# Mutating a minibinder against a Spirosoma response regulator

The target was a response regulator from Spirosoma, possibly a single domain of it.

Target sequence: MAPVVPQQWIAFLDADEEDFIFWQFGFKKWGNATELHWFLSAETFLANVTEIKSKPKAMILDGIVPYGSEKAWLTTFLEHVCCQDIPIYLLSAQYNSKDKKDYLDLGAAEYLIKPNTAEELQHTVRQVMTCLNSWHKGI

Starting binder sequence: MTDEEYLKQPTVQFVIEKMEKAGVTDEKEQLMWGDLAYDILKERGPETLSKFLNKILDRYKKKKQ

Folding the sequences together gives this model.
């Protein structure tokens, strides 16, 4: 048996590949080179999860289709064996206090505002990494 | 590579000029975009960089309105 130390990786669910590229390179530069794996949709992620040898260490939900389905998918992932014990982050284009409350009440780790600038991306990447590091320290 | 040598890279200079024209004049922000663009070019190639930059610059144009 060859010991393989699994790389930490984050599932990034988004319909827009250019948003994924933005985040991917943000994590390369400011997120300890953490790998992001892009999934076009929640359905695509679930169709592939049985072939993935290690669970993601976190999940970032952005732009999931159909539009407005984020709360239902959040609930699904929080109950799914692949994802039930990891932080799940919700990205929103605009701050909405009701959505923030709803997502956090459902069990999201954080409600994040989608970064539009490089500085905002750096800040948000570091925020995700801080939460992730403390999420697993008790194990 | 020194910061001055980095800034002389054609990709970084091109991105800074594009950002300036789009109204992004903060030097720190321009350099952060240049740094990201350089990495994207190296790892993904010029077509991917072009698509990425077009989306980002379009985002700034819409914010300005």
């Amino acid at each position: 048996m060859a010991p393989v130390v699994p790389q930490q990786w984050i599932a990034f669910l988004d319909a827009d590949e250019e948003d994924f590229i933005f985040w991917q390179f943000g994590f390369k530069k400011w997120g300890n080179a953490t790998e992001l794996h892009w999934f076009l949709s929640a359905e695509t992620f679930l169709a592939n999860v049985t072939e993935i040898k290690s669970k993601p260490k976190a999940m970032i939900l952005d732009g999931i289709v159909p539009y407005g389905s984020e709360k239902a998918w959040l609930t699904t992932f929080l109950e799914h064996v692949c994802c039930q014990d990891i932080p799940i982050y919700l990205l929103s284009a605009q701050y909405n206090s009701k959505d923030k409350k709803d997502y956090l009440d459902l069990g999201a780790a954080e409600y994040l505002i989608k970064p539009n600038t490089a500085e905002e991306l750096q800040h948000t990447v570091r925020q995700v990494m801080t939460c992730l590091n403390s999420w697993h320290k008790g194990i | 590579m020194t910061d001055e040598e980095y800034l002389k890279q054609p990709t970084v200079q091109f991105v800074i000029e594009k950002m300036e024209k789009a109204g992004v004049t903060d030097e720190k922000e321009q350099l952060m975009w240049g740094d990201l663009a350089y990495d994207i070019l190296k790892e993904r190639g010029p077509e991917t960089l072009s698509k990425f930059l077009n989306k980002i610059l379009d985002r700034y144009k819409k914010k300005k309105q």

All structures and effects reported here were computed by modelling the complex, and none was measured.

## Step 1: Trp33 to Asn and Tyr60 to Leu

In silico, mutating the binder's Trp33 to Asn and Tyr60 to Leu left affinity about unchanged, so the starting design remained the incumbent. Trp33, in helix 2, had rested against target Phe22, Thr117 and Ala118. Asn reached only Ala118 but hydrogen-bonded to its backbone. Binder Leu36 picked up Phe22 and Ala118, perhaps compensating, while binder Glu29 lost its hold on Thr117 and Ala118. Position 60, in helix 3, only grazed the target either way.

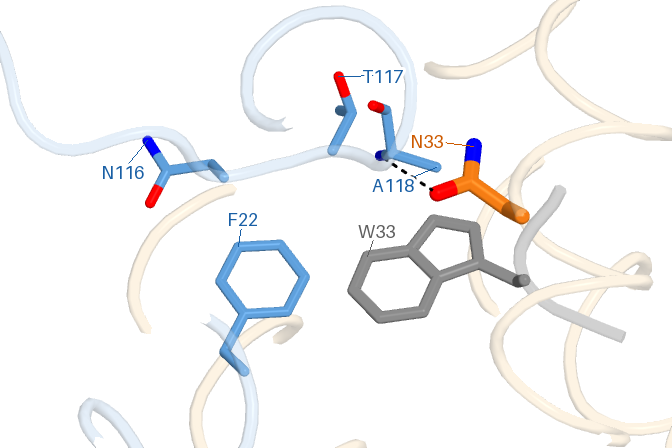
Trp33 to Asn, with the old side chain gray, the new one orange, and target Phe22, Asn116, Thr117 and Ala118 blue. Each close-up shows one of several predicted models, with close polar atoms joined by dashes; the text follows the consensus of the predictions, so the two can differ.

## Step 2: Glu29 to Asp and Met32 to Arg

Taken together, Glu29 to Asp and Met32 to Arg were predicted to make binding far weaker than the incumbent's. From helix 2, Glu29 had hydrogen-bonded to the backbone of target Ala118 and Glu119, and Met32 had lain against target Trp30, Ala118, Glu119 and Gln122. The variant could not be placed reliably. A shorter reach at 29, a charge in a partly nonpolar site at 32, or both could have been responsible.

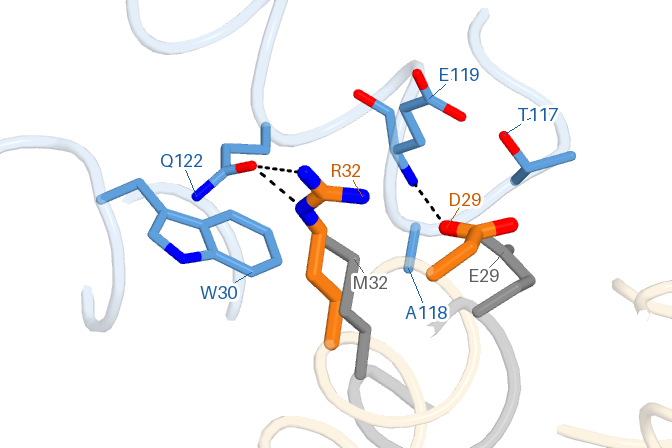
Met32 to Arg and Glu29 to Asp beside target Trp30, Thr117, Ala118, Glu119 and Gln122.

## Step 3: Trp33 to His

For the Trp33 to His variant, the modelled interface bound worse. His kept target Thr117 and Ala118 and added a hydrogen bond to the Ala118 backbone, but its smaller ring missed target Phe22. Binder Phe52 also lost target Ile21. Asn had given up Phe22 without a net penalty, though alongside a second mutation and with Leu36 filling in, so leaving Phe22 less covered was a plausible cost here.

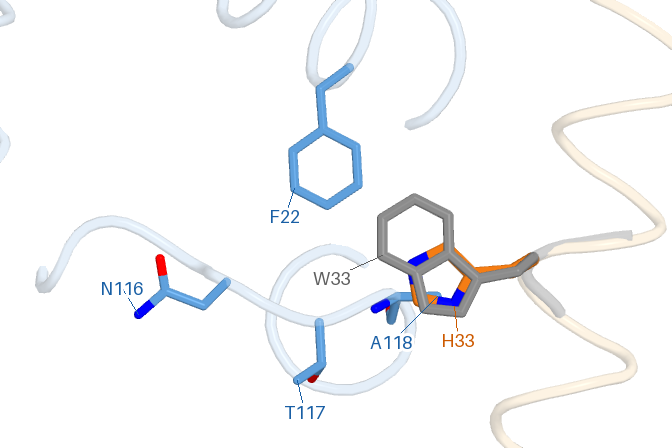
Trp33 to His with target Phe22, Asn116, Thr117 and Ala118.

## Step 4: Ile40 to Phe

With Ile40 to Phe, the design ranked below the incumbent in predicted binding. Ile40, in helix 2, had touched target Phe25, and the larger Phe reached target Ile21 too, as did binder Arg44. Meanwhile binder Phe52 lost Ile21 and binder Trp33 lost target Thr117. The ring may have gained its contact by crowding better-placed neighbours.

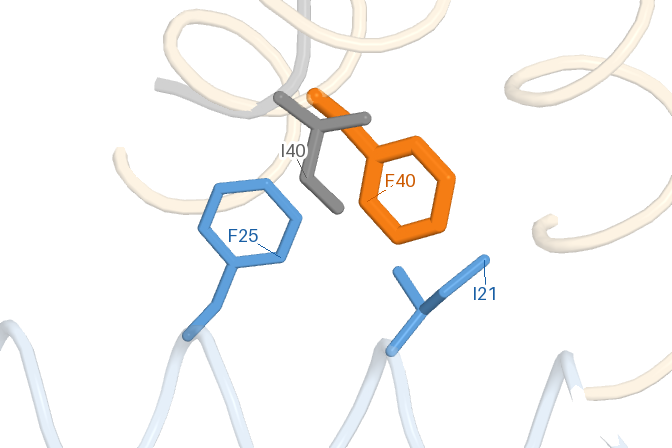
Ile40 to Phe next to target Ile21 and Phe25.

## Step 5: Glu29 to Lys

Note on Glu29 to Lys: predicted binding went down. Binder Glu29 sat close to target Glu119, so charge alone would have favored Lys. However, Glu29 also bonded to the backbone of Ala118 and Glu119 at the start of a target helix, where exposed amide groups welcome a carboxylate. Lys cannot accept such hydrogen bonds, which may explain the loss, although the variant gave no dependable structure to check.

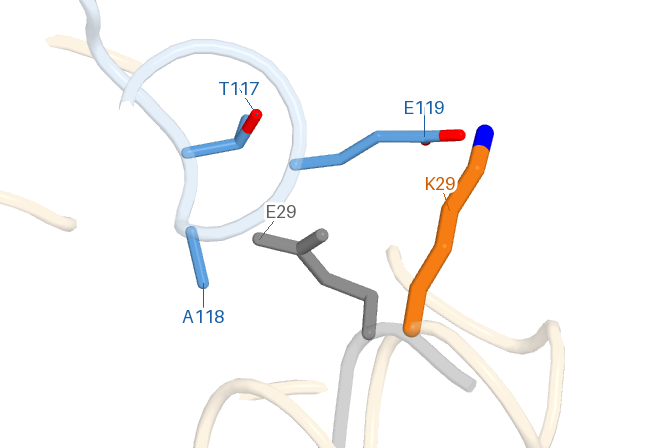
Glu29 to Lys near target Thr117, Ala118 and Glu119.

## Step 6: Met32 to Gln

In silico, Met32 to Gln lowered affinity for the target. Gln is about as long as Met but ends in a polar amide, and the variant's position on the target was uncertain. The surface formed by target Trp30 and Ala118 probably preferred the nonpolar thioether, a reading also consistent with the Arg variant in step 2.

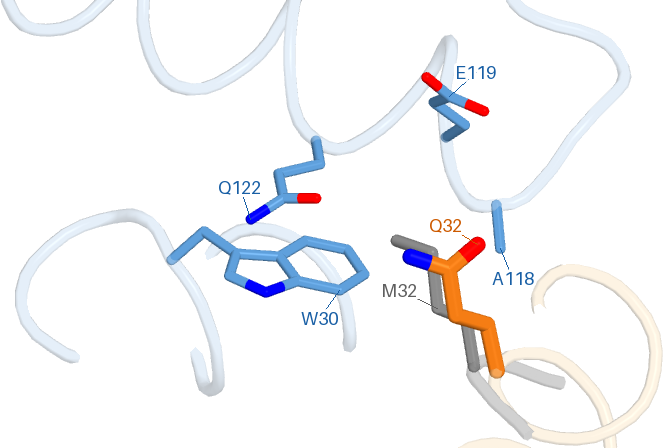
Met32 to Gln among target Trp30, Ala118, Glu119 and Gln122.

## Step 7: Lys55 to Arg and Arg59 to Gln

As a pair, Lys55 to Arg and Arg59 to Gln gave a variant expected to bind less tightly than the incumbent. In helix 3, Lys55 had formed salt bridges with target Asp16 and Glu18, and Arg59 with target Asp19. Arg55 now bridged only to Asp19 and came near the like-charged target Lys114, while Gln59 merely brushed target Asn116. The acidic patch seemed less well matched, but the mutations' separate effects were unresolved.

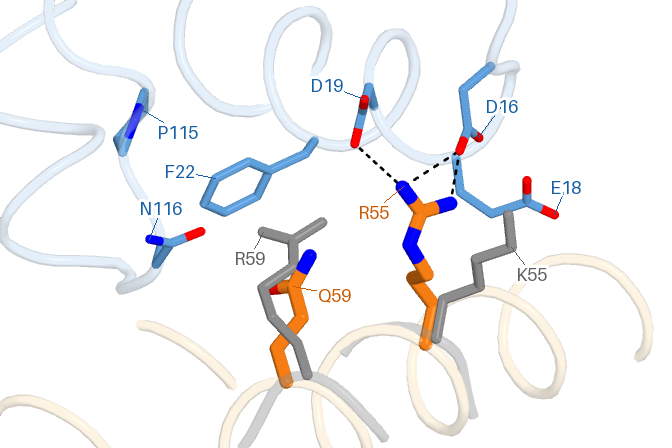
Lys55 to Arg and Arg59 to Gln with target Asp16, Glu18, Asp19, Phe22, Pro115 and Asn116.

## Step 8: Arg44 to Asn

For the Arg44 to Asn variant, computed binding was worse. Arg44, in helix 2, had made a salt bridge with target Glu17, hydrogen-bonded to target Gln24 and leaned on target Phe25. Asn retained only Phe25, and binder Leu36 also lost target Trp30. Length and positive charge probably both mattered for reaching those polar partners.

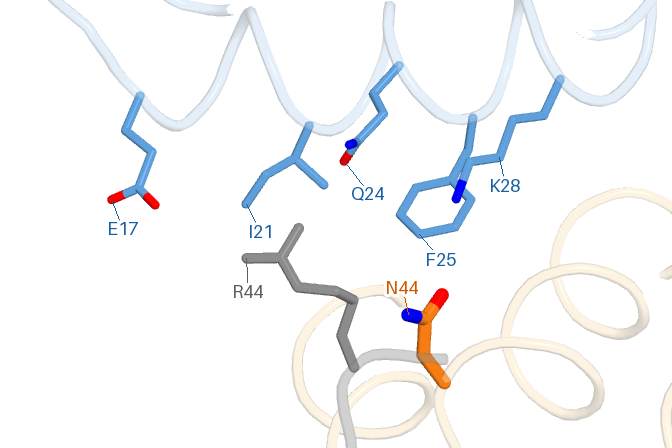
Arg44 to Asn beside target Glu17, Ile21, Gln24, Phe25 and Lys28.

## Step 9: Leu36 to Arg

With Leu36 to Arg, the design ranked far below the incumbent as a predicted binder. Leu36 lay in the middle of helix 2's binding face, against target Phe25, Lys29 and Trp30. No trustworthy arrangement emerged for the variant. Arg would presumably have had to bury a charge among aromatic rings and next to a positive Lys, where Leu had offered a compact hydrophobic fit.

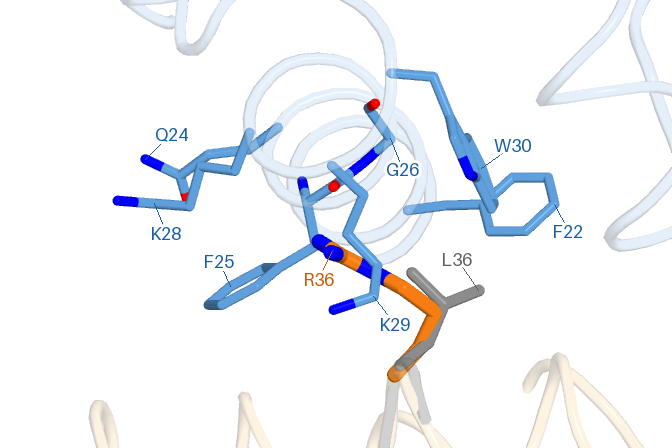
Leu36 to Arg, laid onto the earlier design's pose, with target residues including Phe22, Phe25, Lys29 and Trp30.

## Step 10: Lys63 to Asp

Note on Lys63 to Asp: predicted binding stayed about level, and the incumbent was kept. Lys63, near the end of helix 3, had only skimmed target Thr117, and Asp made no lasting contact. With so little interaction before or after, reversing the charge apparently mattered little.

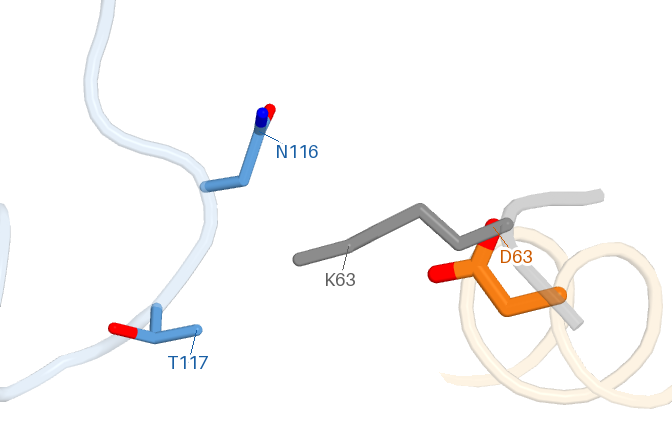
Lys63 to Asp near target Asn116 and Thr117.

## Step 11: Lys55 to Arg

In silico, Lys55 to Arg raised affinity, and the variant became the incumbent. Arg kept the salt bridges to target Asp16 and Glu18, extended them to Asp19 and settled against target Phe22, although binder Phe52 lost target Ile21. Its broad guanidinium group probably suited the clustered carboxylates better than the amine of Lys. The step 7 variant differed from this one only by Arg59 to Gln, which identified that mutation as costly alongside Arg55.

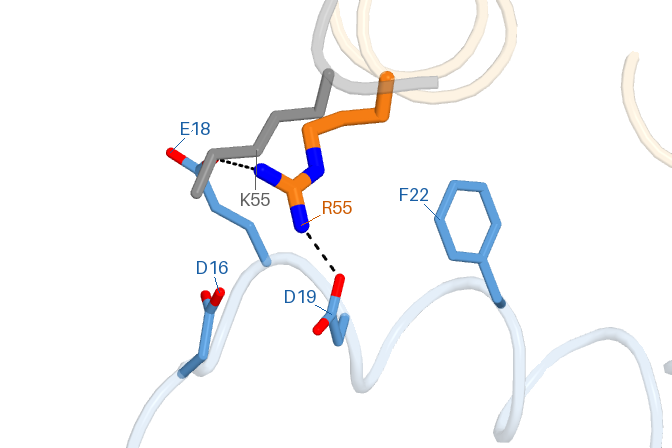
Lys55 to Arg with target Asp16, Glu18, Asp19 and Phe22.

## Step 12: Asp35 to Tyr

Taken alone, Asp35 to Tyr was predicted to make the binder hold far less tightly than the new incumbent. Asp35, in helix 2, had formed a salt bridge with target Lys29. Tyr removed the charge and added a bulky ring. The modelled complex was too uncertain to show which change mattered more.

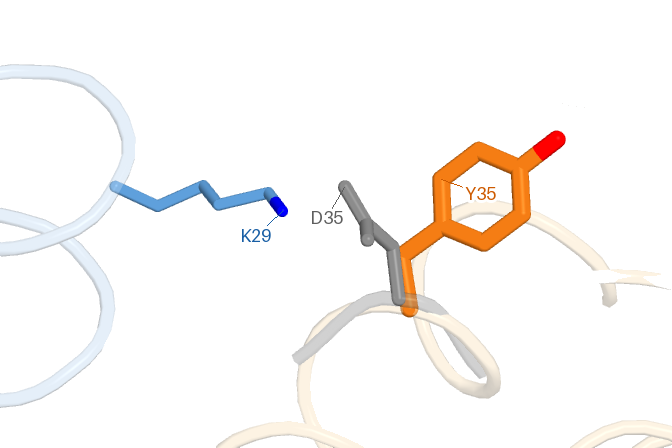
Asp35 to Tyr opposite target Lys29.

## Step 13: Asp35 to His

For the Asp35 to His variant, the interface was predicted to bind worse. His made only glancing contact with target Lys29, and a new hydrogen bond from binder Tyr6 to that lysine evidently did not make up for the salt bridge. Both replacements at 35 thus pointed to a need for the acid, with Tyr's bulk perhaps explaining its larger penalty.

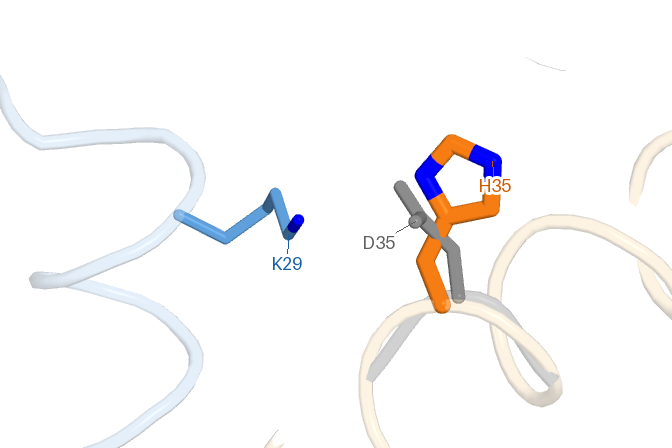
Asp35 to His opposite target Lys29.

## Step 14: Ile40 to Val and Arg59 to Lys

With Ile40 to Val and Arg59 to Lys, the binder ranked above the incumbent in predicted affinity, and both mutations were carried forward with Arg55. Val40 kept target Phe25 and gave up target Ile21, which binder Phe52 regained. Lys59 preserved the salt bridge to target Asp19, the contact with Phe22 and the hydrogen bond to the Pro115 backbone, and it also reached target Asn116. Binder Arg55 lost its bridge to Asp16. Less crowding at 40 or a better fit at 59 could have helped, but neither was tested alone.

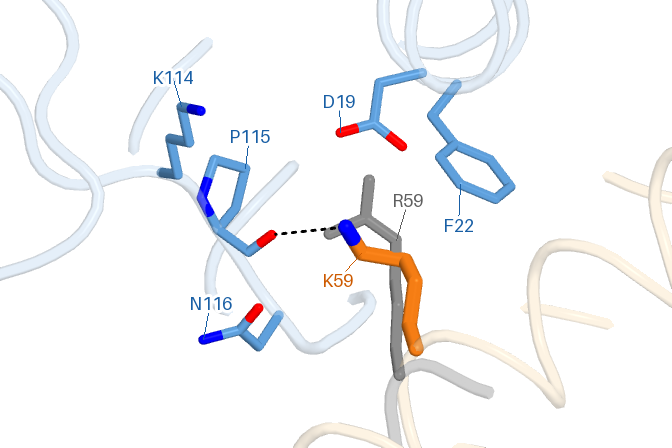
Arg59 to Lys among target Asp19, Phe22, Lys114, Pro115 and Asn116.

## Step 15: Glu29 to Asp and Glu43 to Lys

Note on Glu29 to Asp with Glu43 to Lys: predicted binding fell sharply. The variant had no well-defined placement. Binder Glu43, in helix 2, had touched target Phe25 and paired with target Lys28, which a Lys would likely repel. Asp29 may have been too short for the backbone bonds to target Ala118 and Glu119. It had also featured in the large loss of step 2, but neither step isolated it.

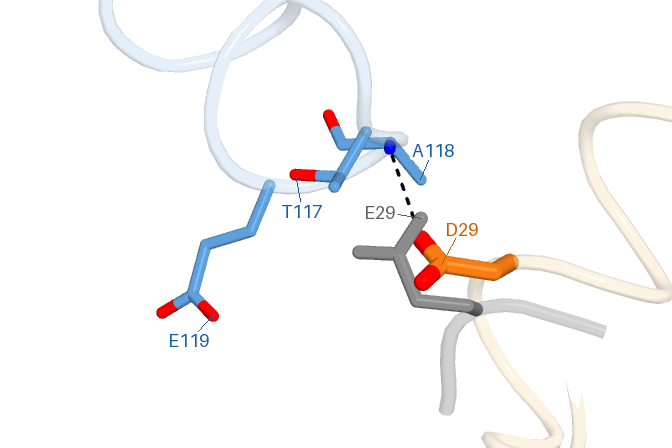
Glu29 to Asp near target Thr117, Ala118 and Glu119.

## Step 16: Lys63 to Met

In silico, Lys63 to Met raised affinity for the target, and the mutation joined the incumbent. Lys63 had hovered at the edge of target Asn116, Thr117 and Glu120, whereas Met rested against Asn116. A flexible, uncharged side chain can probably lie on this loop at less cost in shed water. That would fit the neutral result when Asp merely exchanged one charge for another.

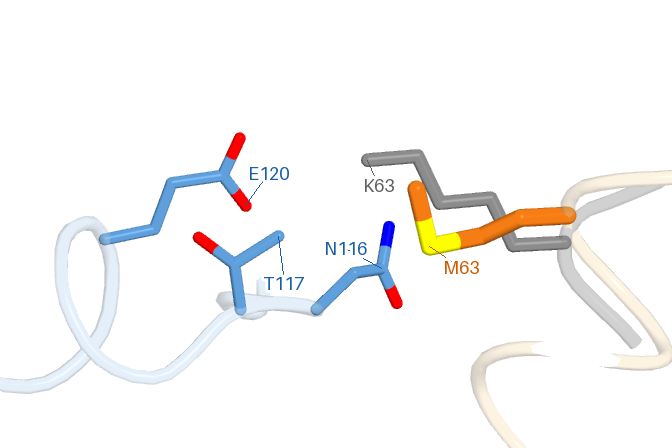
Lys63 to Met beside target Asn116, Thr117 and Glu120.

## Step 17: Lys28 to Tyr and Tyr60 to Thr

Taken together, the binder mutations Lys28 to Tyr and Tyr60 to Thr were expected to weaken binding greatly. In the incumbent, Lys28 of helix 2 formed a salt bridge with target Glu119, and Tyr60 leaned on target Thr117. The variant could not be positioned with confidence, so losing either interaction remained a possible cause. Leu had been tolerated at 60 in step 1, but in a design where that position hardly met the target.

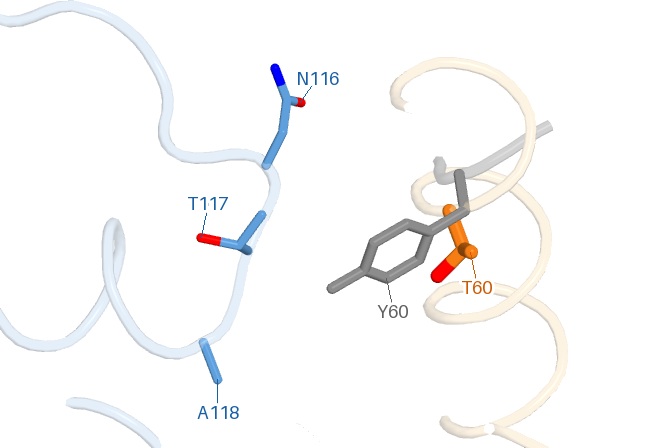
Tyr60 to Thr with target Asn116, Thr117 and Ala118.

## Step 18: Phe52 to Leu

For the Phe52 to Leu variant, the modelled interface bound far worse. Phe52, in helix 3, had spanned target Ile21 and Phe22, while Leu reached only Phe22. Binder Trp33, Leu36 and Arg55 also lost contact with target Thr117, Lys29 and Phe22, respectively, though binder Asp35 and Asp39 gained packing against Lys29. Losing Ile21 had been tolerated in step 11, so the aromatic ring probably also helped seat the wider interface.

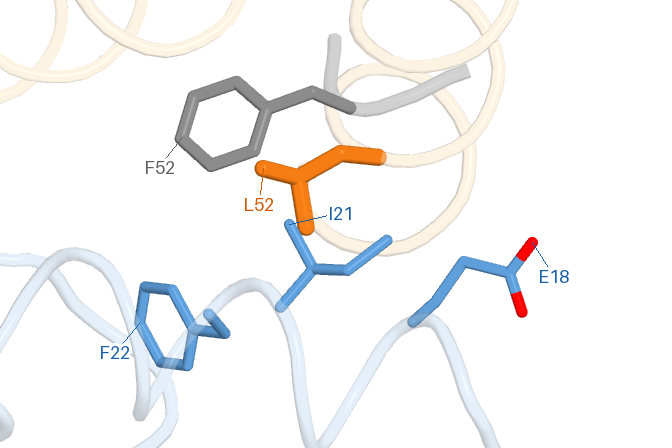
Phe52 to Leu next to target Glu18, Ile21 and Phe22.

## Step 19: Ala22 to Asn and Lys64 to Leu

With Ala22 to Asn and Lys64 to Leu, the binder ranked alongside the incumbent in predicted affinity, and neither mutation was kept. Binder positions 22, in helix 1, and 64, in helix 3, had no persistent contact with the target before or after. Binder Arg55 lost its packing against target Glu18 without evident cost.

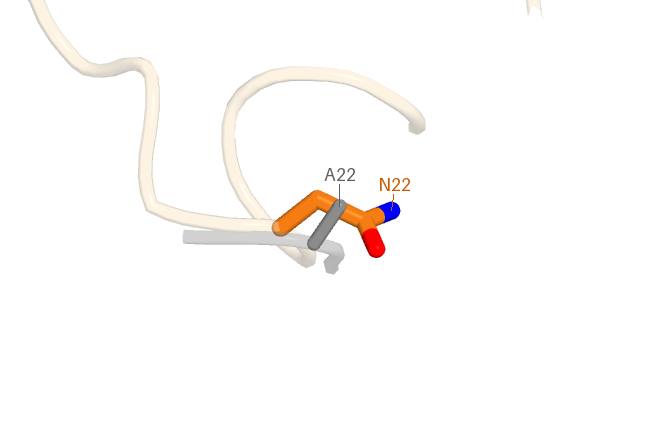
Ala22 to Asn on the binder, with no target residue close enough to be drawn.

## The final design and what the target wants

The best design was the incumbent from step 16, carrying Ile40 to Val, Lys55 to Arg, Arg59 to Lys and Lys63 to Met. It was predicted to bind far better than the start, with a confidently modelled interface.

Final sequence: MTDEEYLKQPTVQFVIEKMEKAGVTDEKEQLMWGDLAYDVLKERGPETLSKFLNRILDKYKKMKQ

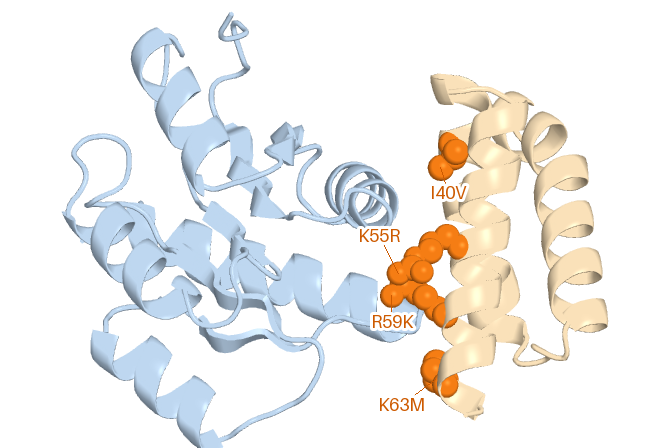
The final complex, with the target pale blue, the binder pale orange and the side chains that differ from the start as orange spheres.

The predictions favored a hydrophobic centre on binder helices 2 and 3, covering target Ile21, Phe22, Phe25 and Trp30. That meant nonpolar Met at 32, Leu at 36 and aromatic Phe at 52. Trp did better than His at 33, although Asn was tolerated in a double mutant. Position 40 suited a modest aliphatic side chain, and Val touched both Ile21 and Phe25 in the final model.

Around this centre, the predictions favored complementary charges. Binder Asp35, Glu43 and the untested Asp39 faced target Lys28 and Lys29. Arg at 55 and a positive residue at 59 served the acidic patch around target Glu18 and Asp19, and the long Arg44 reached target Gln24. At the target's Asn116 to Glu119 segment, the preferred design used Glu29 to accept backbone hydrogen bonds and Met63 to lie on the loop, with binder Lys28 and Tyr60 possibly contributing.

The predictions argued against charged or polar replacements at binder positions 32 and 36, extra bulk at 40, and removing the ring at 52. They also disfavored giving up the charges at 35, 44 or 59, or reversing Glu29 merely because a like charge lay nearby.